The target is a helix-turn-helix protein from Hyphomicrobiales: MSKLTAFAKFRPSSGMTLDAVAEIFNVDRKTILRWETGETPLPLKRMGEFERVTGFPPHELRPDLASIFGPPTSRPSKLEKTA

The starting binder is a nanobody (VHH) of 119 residues: QWQLVESGGGLVQAGGSLRLSCTASGFTSPNNLMGWYRQTAGNEREWVAFIIDDGRATYADSVKGRFTISRDNAKNTVYLQMNSLKPEDTAVYYCATWARIRGIPGMYWGQGTPVTVSS

Co-folded model of the target and the binder:
């Protein structure tokens, strides 16, 4: 439950297949499934790509790292740790 | 107010070609993911092709090798080159973009452009 991120909403809401999303991100289908379930976190090296393609801000894509994504512009602050 | 304006649909014989265009305007965020769906009477819309702002594209199996999606980022326009058309490609083709409007991400649709492939 707490592993789920905004990325899990992208493919179902877009209507694309797993193969289509895998091709967009140039990974295999298992990787997309692992990202969607939260089994594997979205890699930080590709965060700009995830934000650009999905339109979700980094703090929604990696809420576990919300403190790293900095001041409150389009991102919430580090509320996760203080709760 | 945002708009997606499709053009290029029409009547074509099997084996022919059409090029669809769609221009996005009035969105408050970039249209980084744009593409096409199609719908036949009595059926749900089905995905056809998508392209992201860096040119990476993906296609439904039924159109792969026959359709090519491209975009002109300066014009905020996406194109669908449809070659080797078959009667089963007959549908209303909808331009679509994934966008965030008033904080709500979702797929947004144009009015559609009809394509009829005869004989």
């Amino acid at each position: 439950m707490s592993k789920l991120t905004a990325f899990a909403k992208f493919r179902p809401s877009s209507g694309m297949t797993l193969d289509a999303v895998a091709e967009i991100f140039n990974v295999d289908r298992k990787t997309i499934l692992r990202w969607e379930t939260g089994e594997t976190p979205l890699p930080l090296k590709r965060m700009g790509e995830f934000e650009r393609v999905t339109g979700f801000p980094p703090h929604e894509l990696r809420p576990d790292l919300a403190s790293i994504f900095g001041p409150p512009t389009s991102r919430p602050s580090k509320l996760e740790k203080t709760a | 107010q945002w708009q997606l304006v499709e053009s290029g649909g029409g009547l074509v014989q099997a084996g022919g070609s059409l090029r669809l265009s769609c221009t996005a305007s009035g969105f408050t965020s970039p249209n980084n993911l744009m593409g096409w769906y199609r719908q036949t009477a009595g059926n749900e819309r089905e995905w056809v092709a998508f392209i992201i702002d860096d040119g990476r594209a993906t296609y439904a199996d039924s159109v792969k090798g026959r359709f090519t999606i491209s975009r002109d980022n300066a014009k905020n326009t996406v194109y669908l080159q449809m070659n080797s058309l078959k009667p089963e490609d007959t549908a209303v083709y909808y331009c679509a973009t994934w966008a965030r409007i008033r904080g709500i991400p979702g797929m947004y649709w144009g009015q559609g452009t009809p394509v009829t492939v005869s004989s």

The site combines helical target residues, including F10, S14, A20, E23, I24 and E51 to T54, with the loop stretches G15 to T17 and G55 to P57. It offers a largely nonpolar surface bordered by charges. Numbering runs sequentially along each chain and follows no antibody scheme. All structures and outcomes here are computed, and none has been confirmed by experiment.

The starting binder covers the nonpolar surface with L33 in CDR1, W47 in the framework, F50 and T58 in CDR2, and W98 and P105 in CDR3. Its D53, D54, R56 and R100 add salt bridges. This sequence is the first baseline, meaning the best design so far, from which each new design is made and against which it is judged.

The first design, R100E in CDR3, underperforms in silico. Binder R100 forms a salt bridge with target E60, and with glutamate there the binder cannot be placed reliably. Setting one negative charge opposite another is a plausible cause.

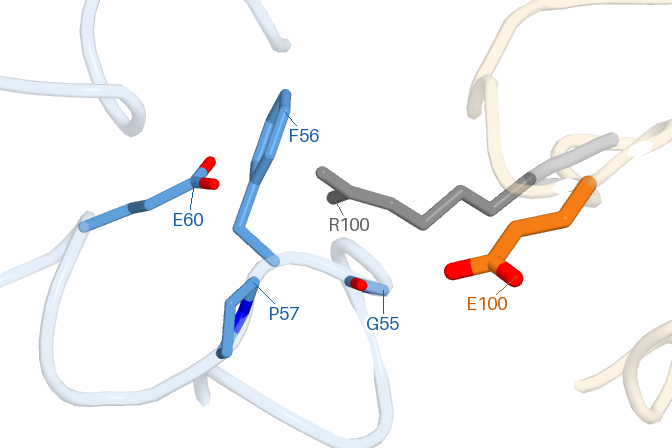
R100E near target G55, F56, P57 and E60, with the old side chain in gray, the new one in orange and target residues in blue. The close-ups each come from a single predicted structure, whose polar contacts are dashed; only those that persist from model to model count as bonds in the text.

R56W, in CDR2, is predicted to be deleterious. The binder's arginine hydrogen-bonds to the backbone of target I24 and pairs with target E49, although it also lies near the like charge of target R46. Tryptophan is bulky and cannot form that salt bridge, which may explain why the modelled complex becomes uncertain.

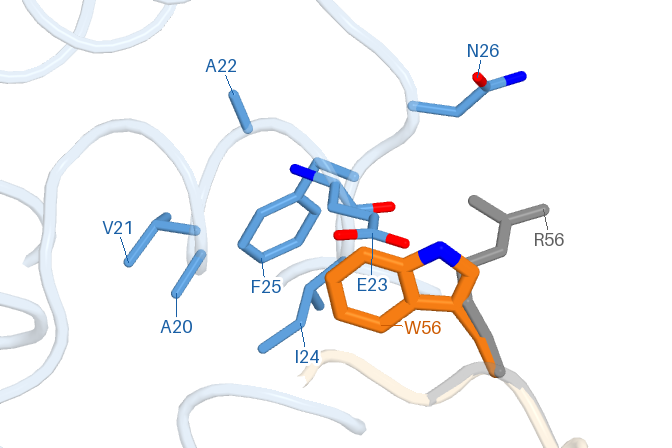
R56W laid onto the earlier design's pose, beside target A20 to N26.

Pairing D53S with T58S, both in CDR2, is predicted to be neutral, so neither is kept. Binder position 53 trades a salt bridge with target R52 for a glancing contact. At binder position 58, serine retains threonine's hydrogen bond and packing with target E23 but no longer reaches A20 or I24. The lost interactions seem dispensable here, though the two effects cannot be separated.

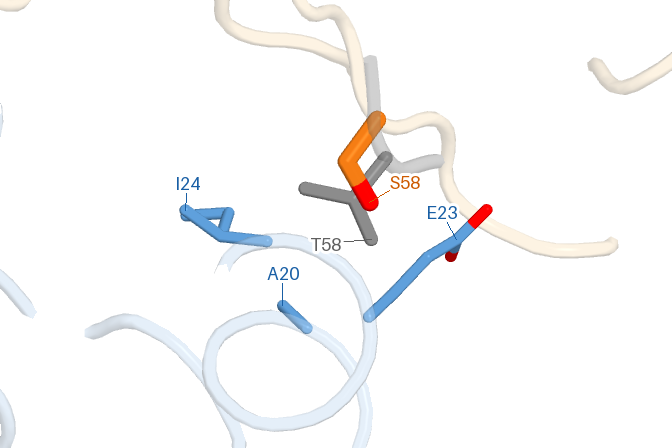
T58S with target A20, E23 and I24.

A design with N32V in CDR1 and R56F in CDR2 underperforms in silico. Binder N32 rests against target R52 and hydrogen-bonds to its backbone, while binder R56 engages target I24 and E49. Neither new side chain can make these polar interactions, and no dependable binding arrangement emerges. Either change could be responsible.

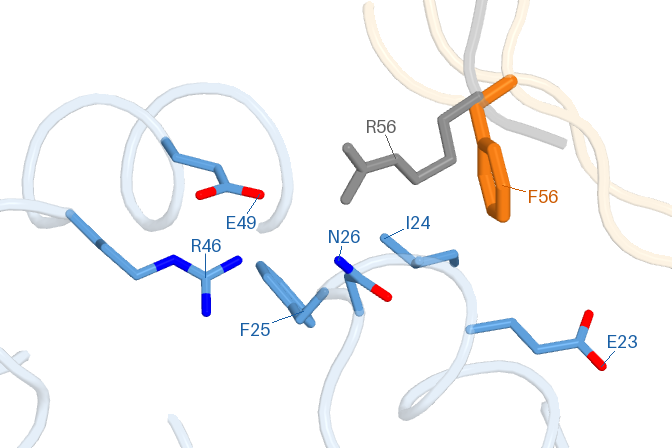
R56F with target E23 to N26, R46 and E49.

N31T in CDR1, together with T58V in CDR2, outperforms the baseline in silico. Binder position 31 has no consistent target contact before or after. Valine at 58 covers target A20, E23 and I24 as threonine does, but gives up the hydrogen bond to E23. Elsewhere, binder W98 loses its packing against target S14. Replacing a hydroxyl with a methyl of similar size may suit the nonpolar A20 and I24, although valine is not tested alone. Both changes enter the baseline.

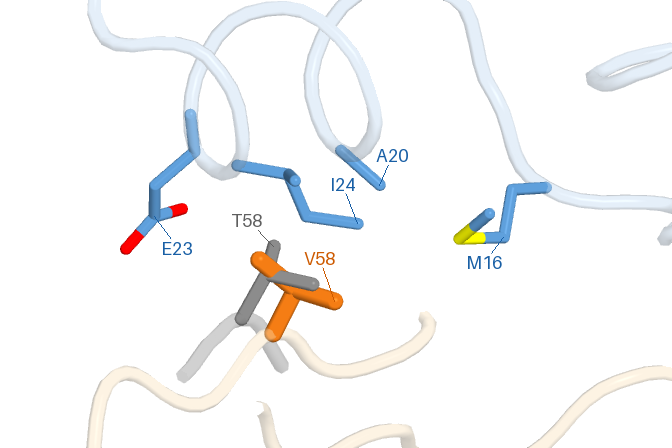
T58V with target M16, A20, E23 and I24.

Combining L33V in CDR1 with R100L in CDR3 is predicted to be deleterious. The shorter side chain at binder position 33 contacts target V53 instead of F10. Binder R100, which in this baseline hydrogen-bonds to the backbone of target G55, becomes a leucine that only lies against it. Losing either the aromatic partner or the hydrogen bond could account for the result.

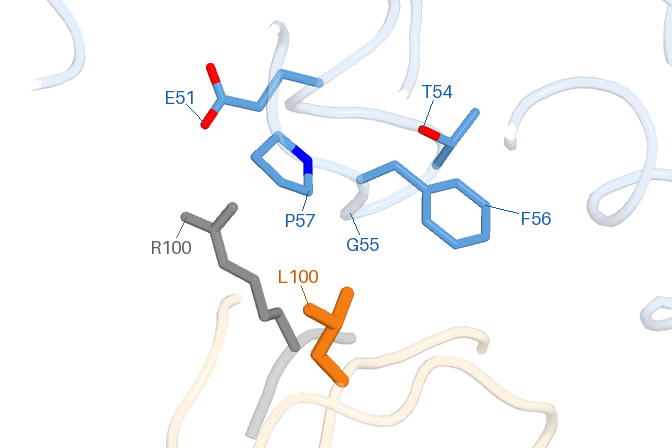
R100L with target E51 and T54 to P57.

With D53S and V58L in CDR2, the binder underperforms in silico. The changes remove the aspartate that pairs with target R52 and enlarge the residue facing target A20, E23 and I24, and the binder's placement becomes doubtful. Since D53S is part of an earlier neutral design, crowding by leucine is a reasonable suspicion, though unproven.

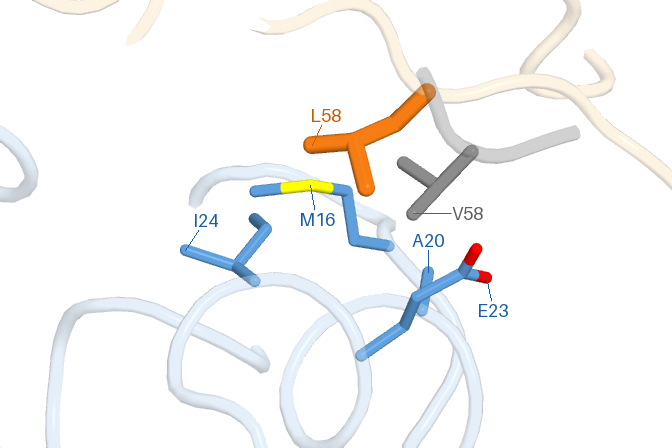
V58L with target M16, A20, E23 and I24.

The next design carries V58H and R100N and is predicted to be deleterious. A larger, polar ring replaces the binder's valine against target A20, E23 and I24, and asparagine may be too short to reach the backbone of target G55 as arginine does. The resulting complex is too uncertain to show which matters more.

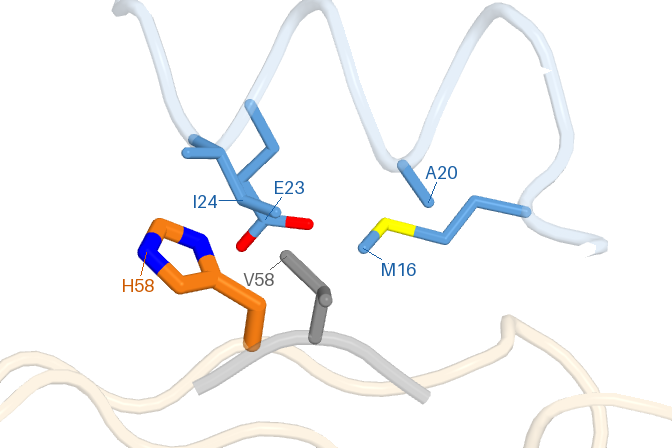
V58H with target M16, A20, E23 and I24.

The neighbouring CDR1 changes N32G and L33V underperform in silico. In the baseline, binder N32 hydrogen-bonds to the backbone of target R52 and binder L33 meets target F10. Trimming both leaves no well-defined docking, perhaps through lost contact or a more flexible loop. L33V has now appeared twice in weaker-ranked designs, each time with a partner.

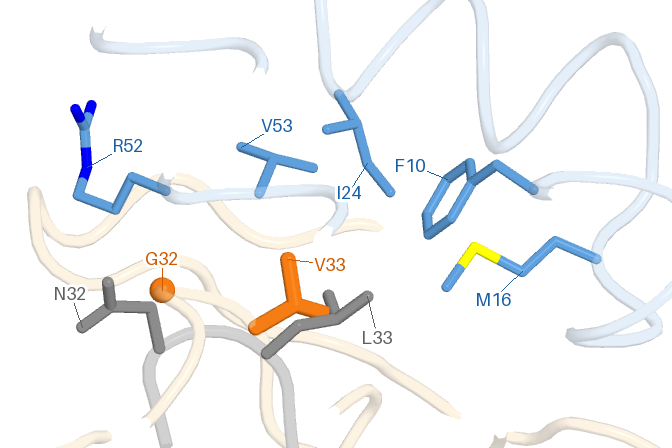
L33V and N32G with target F10, M16, I24, R52 and V53.

On its own, R56G is predicted to be strongly deleterious. Glycine removes the binder side chain that reaches the backbone of target I24 and the charge of target E49, and the binder finds no reliable position. Any relief from the nearby positive charge, now target R52, apparently fails to compensate. Glycine may also loosen CDR2.

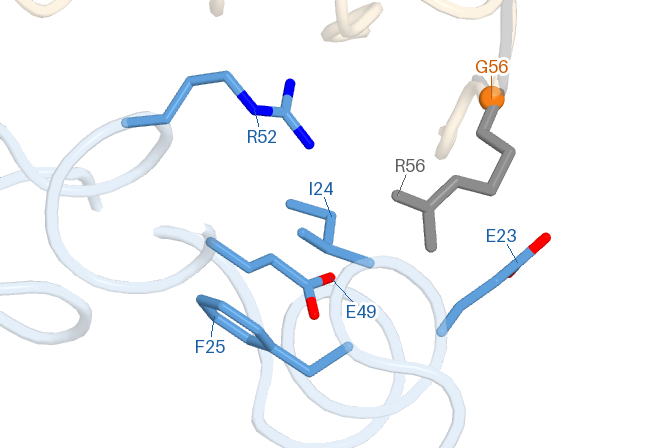
R56G laid onto the earlier design's pose, with target E23 to F25, E49 and R52.

M107I, in CDR3, is predicted to be beneficial. The binder's methionine lies against target S14, whereas isoleucine only grazes S13 and S14, so the contacts do not explain the gain. A less flexible, branched side chain might help shape the loop, but that is conjecture. I107 is carried forward.

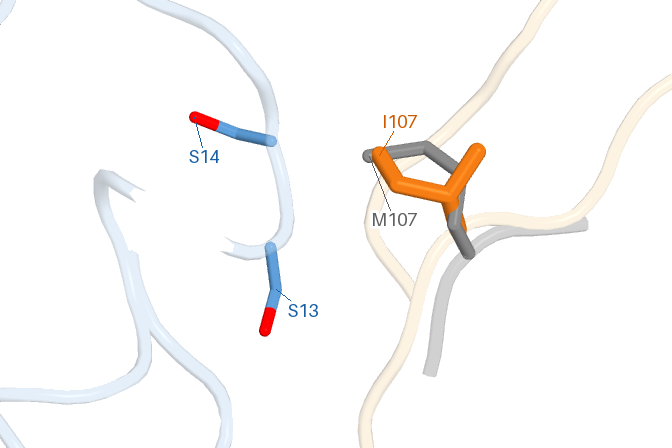
M107I near target S13 and S14, with the old binder laid onto the new pose.

Adding A57E in CDR2 and I107Q in CDR3 gives a design that underperforms in silico. Both binder positions stay at the fringe, 57 brushing target E23 and 107 brushing target S13 and S14, while binder I52 loses its packing against target I24. A new negative charge beside E23 may disturb CDR2, though the glutamine could also contribute.

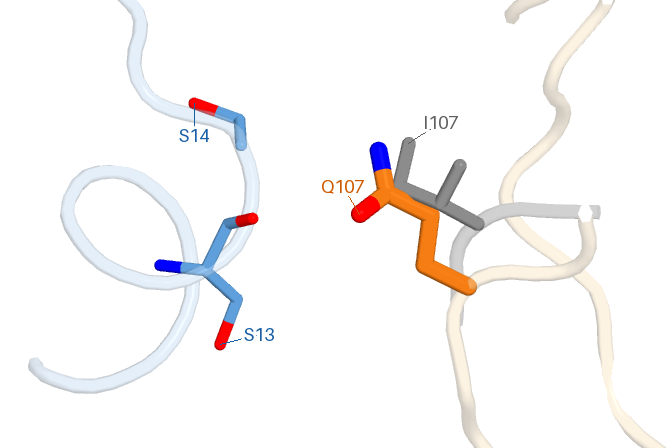
I107Q with target S13 and S14.

The single CDR3 change W98I outperforms the baseline in silico. In that baseline, the binder's tryptophan spans target F10, S13, S14 and T54 and hydrogen-bonds to the T54 backbone. Isoleucine keeps only the packing against F10 and T54. This suggests that nonpolar contact there is the important part, and that a compact side chain supplies it with an easier fit. I98 joins the baseline.

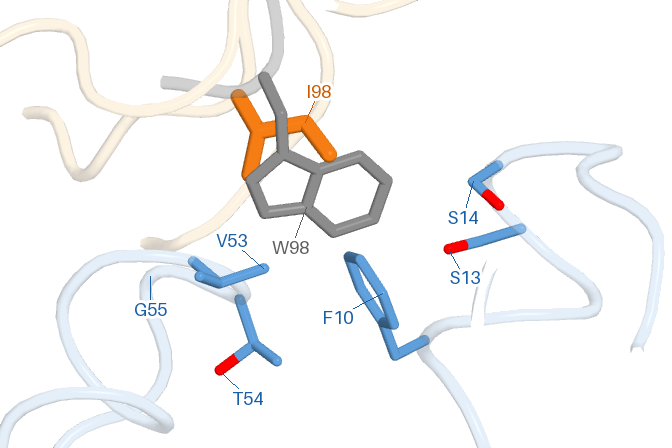
W98I with target F10, S13, S14 and V53 to G55.

Together, S29F in CDR1 and D54S in CDR2 are predicted to be beneficial. Neither binder position contacts the target consistently before or after, as D54's original salt bridge with target R52 is already absent. Elsewhere, binder R56 gains packing against target E23, and binder R100 against target G55. The benefit is therefore probably indirect and cannot be assigned to either change. Both are kept.

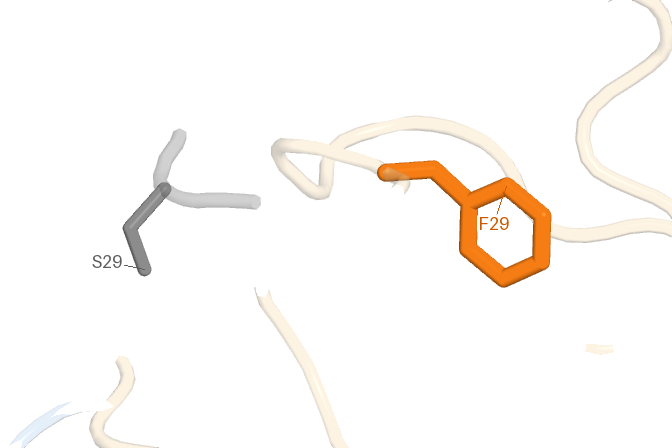
S29F with the old binder laid onto the new pose and no target residue close enough to be drawn.

A design combining D53Q in CDR2 and I98D in CDR3 underperforms by a wide margin in silico. Binder D53 has no stable target partner in this baseline, whereas binder I98 sits against target F10 and T54. After the changes, the complex has no trustworthy geometry. The cost of burying a charge beside F10 is the likelier cause, although D53Q may share the blame.

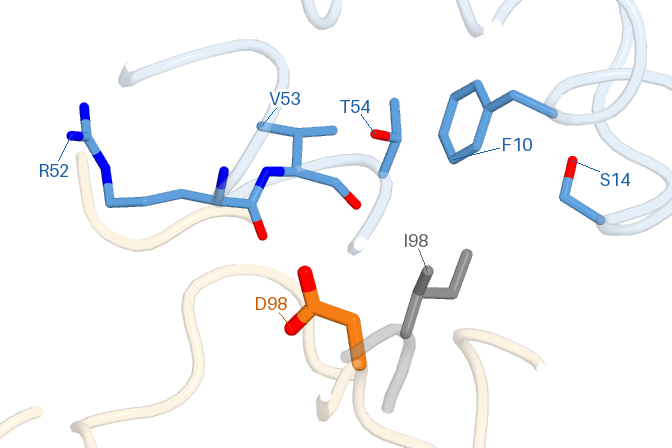
I98D laid onto the earlier design's pose, with target F10, S14 and R52 to T54.

I52T and R56T, both in CDR2, outperform the baseline in silico. Binder I52 only skims target I24, while threonine there packs against it. At binder position 56, threonine keeps the contact with target E23 and gives up the hydrogen bond to the I24 backbone. Binder L33 also gains contact with target V53. Arginine's salt bridge to target E49 is already gone in this baseline, which may make it easier to replace than before, but threonine's shape or the accompanying I52T could matter as much. Both changes are adopted.

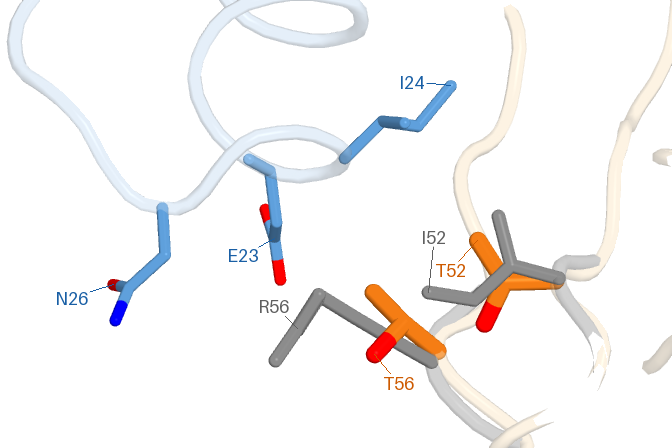
R56T and I52T with target E23, I24 and N26.

That design is the best overall, carrying S29F, N31T, I52T, D54S, R56T, T58V, W98I and M107I: QWQLVESGGGLVQAGGSLRLSCTASGFTFPTNLMGWYRQTAGNEREWVAFITDSGTAVYADSVKGRFTISRDNAKNTVYLQMNSLKPEDTAVYYCATIARIRGIPGIYWGQGTPVTVSS

It far outperforms the starting nanobody in silico, and its interface is predicted with confidence. Some contacts differ from those of intermediate baselines: binder T31 now rests on target R52, binder D53 pairs with R52 again, and binder R100 forms a salt bridge with target E51.

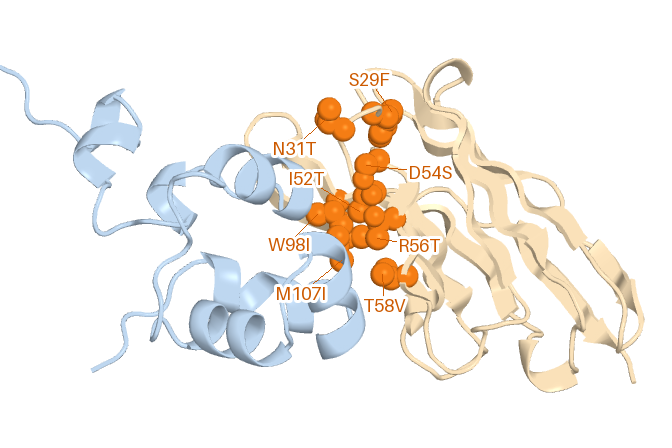
The whole final complex, with the target in pale blue, the binder in pale orange and side chains that differ from the start as orange spheres.

Against this target, the predictions favor a nonpolar core with compact, branched side chains at key positions. Binder I98 covers target F10 and T54, binder V58 covers target A20, E23 and I24, and binder L33 meets target I24 and V53. Threonines at binder positions 52 and 56, favored as a pair, fit against target I24 and E23. Several binder residues that are never varied complete the surface: Y37 hydrogen-bonds to the backbone of target S14, W47 and F50 lie against target M16, and P105 rests on target G55 and F56.

At the rim, the predictions favor keeping binder R100, whose long, positive side chain reaches target E51, G55 and P57. Binder D53 complements target R52, though the evidence that it is needed is weaker, and isoleucine is preferred at binder position 107 despite its light contact. The predictions disfavor glutamate at binder position 100 and glycine or tryptophan at 56. Judging from paired changes only, they also argue against a negative charge at binder position 98 or 57, phenylalanine at 56, leucine or histidine at 58, and replacing N32 or shortening L33. Overall, a close fit to the target's nonpolar surface appears to count for more than preserving every hydrogen bond or salt bridge.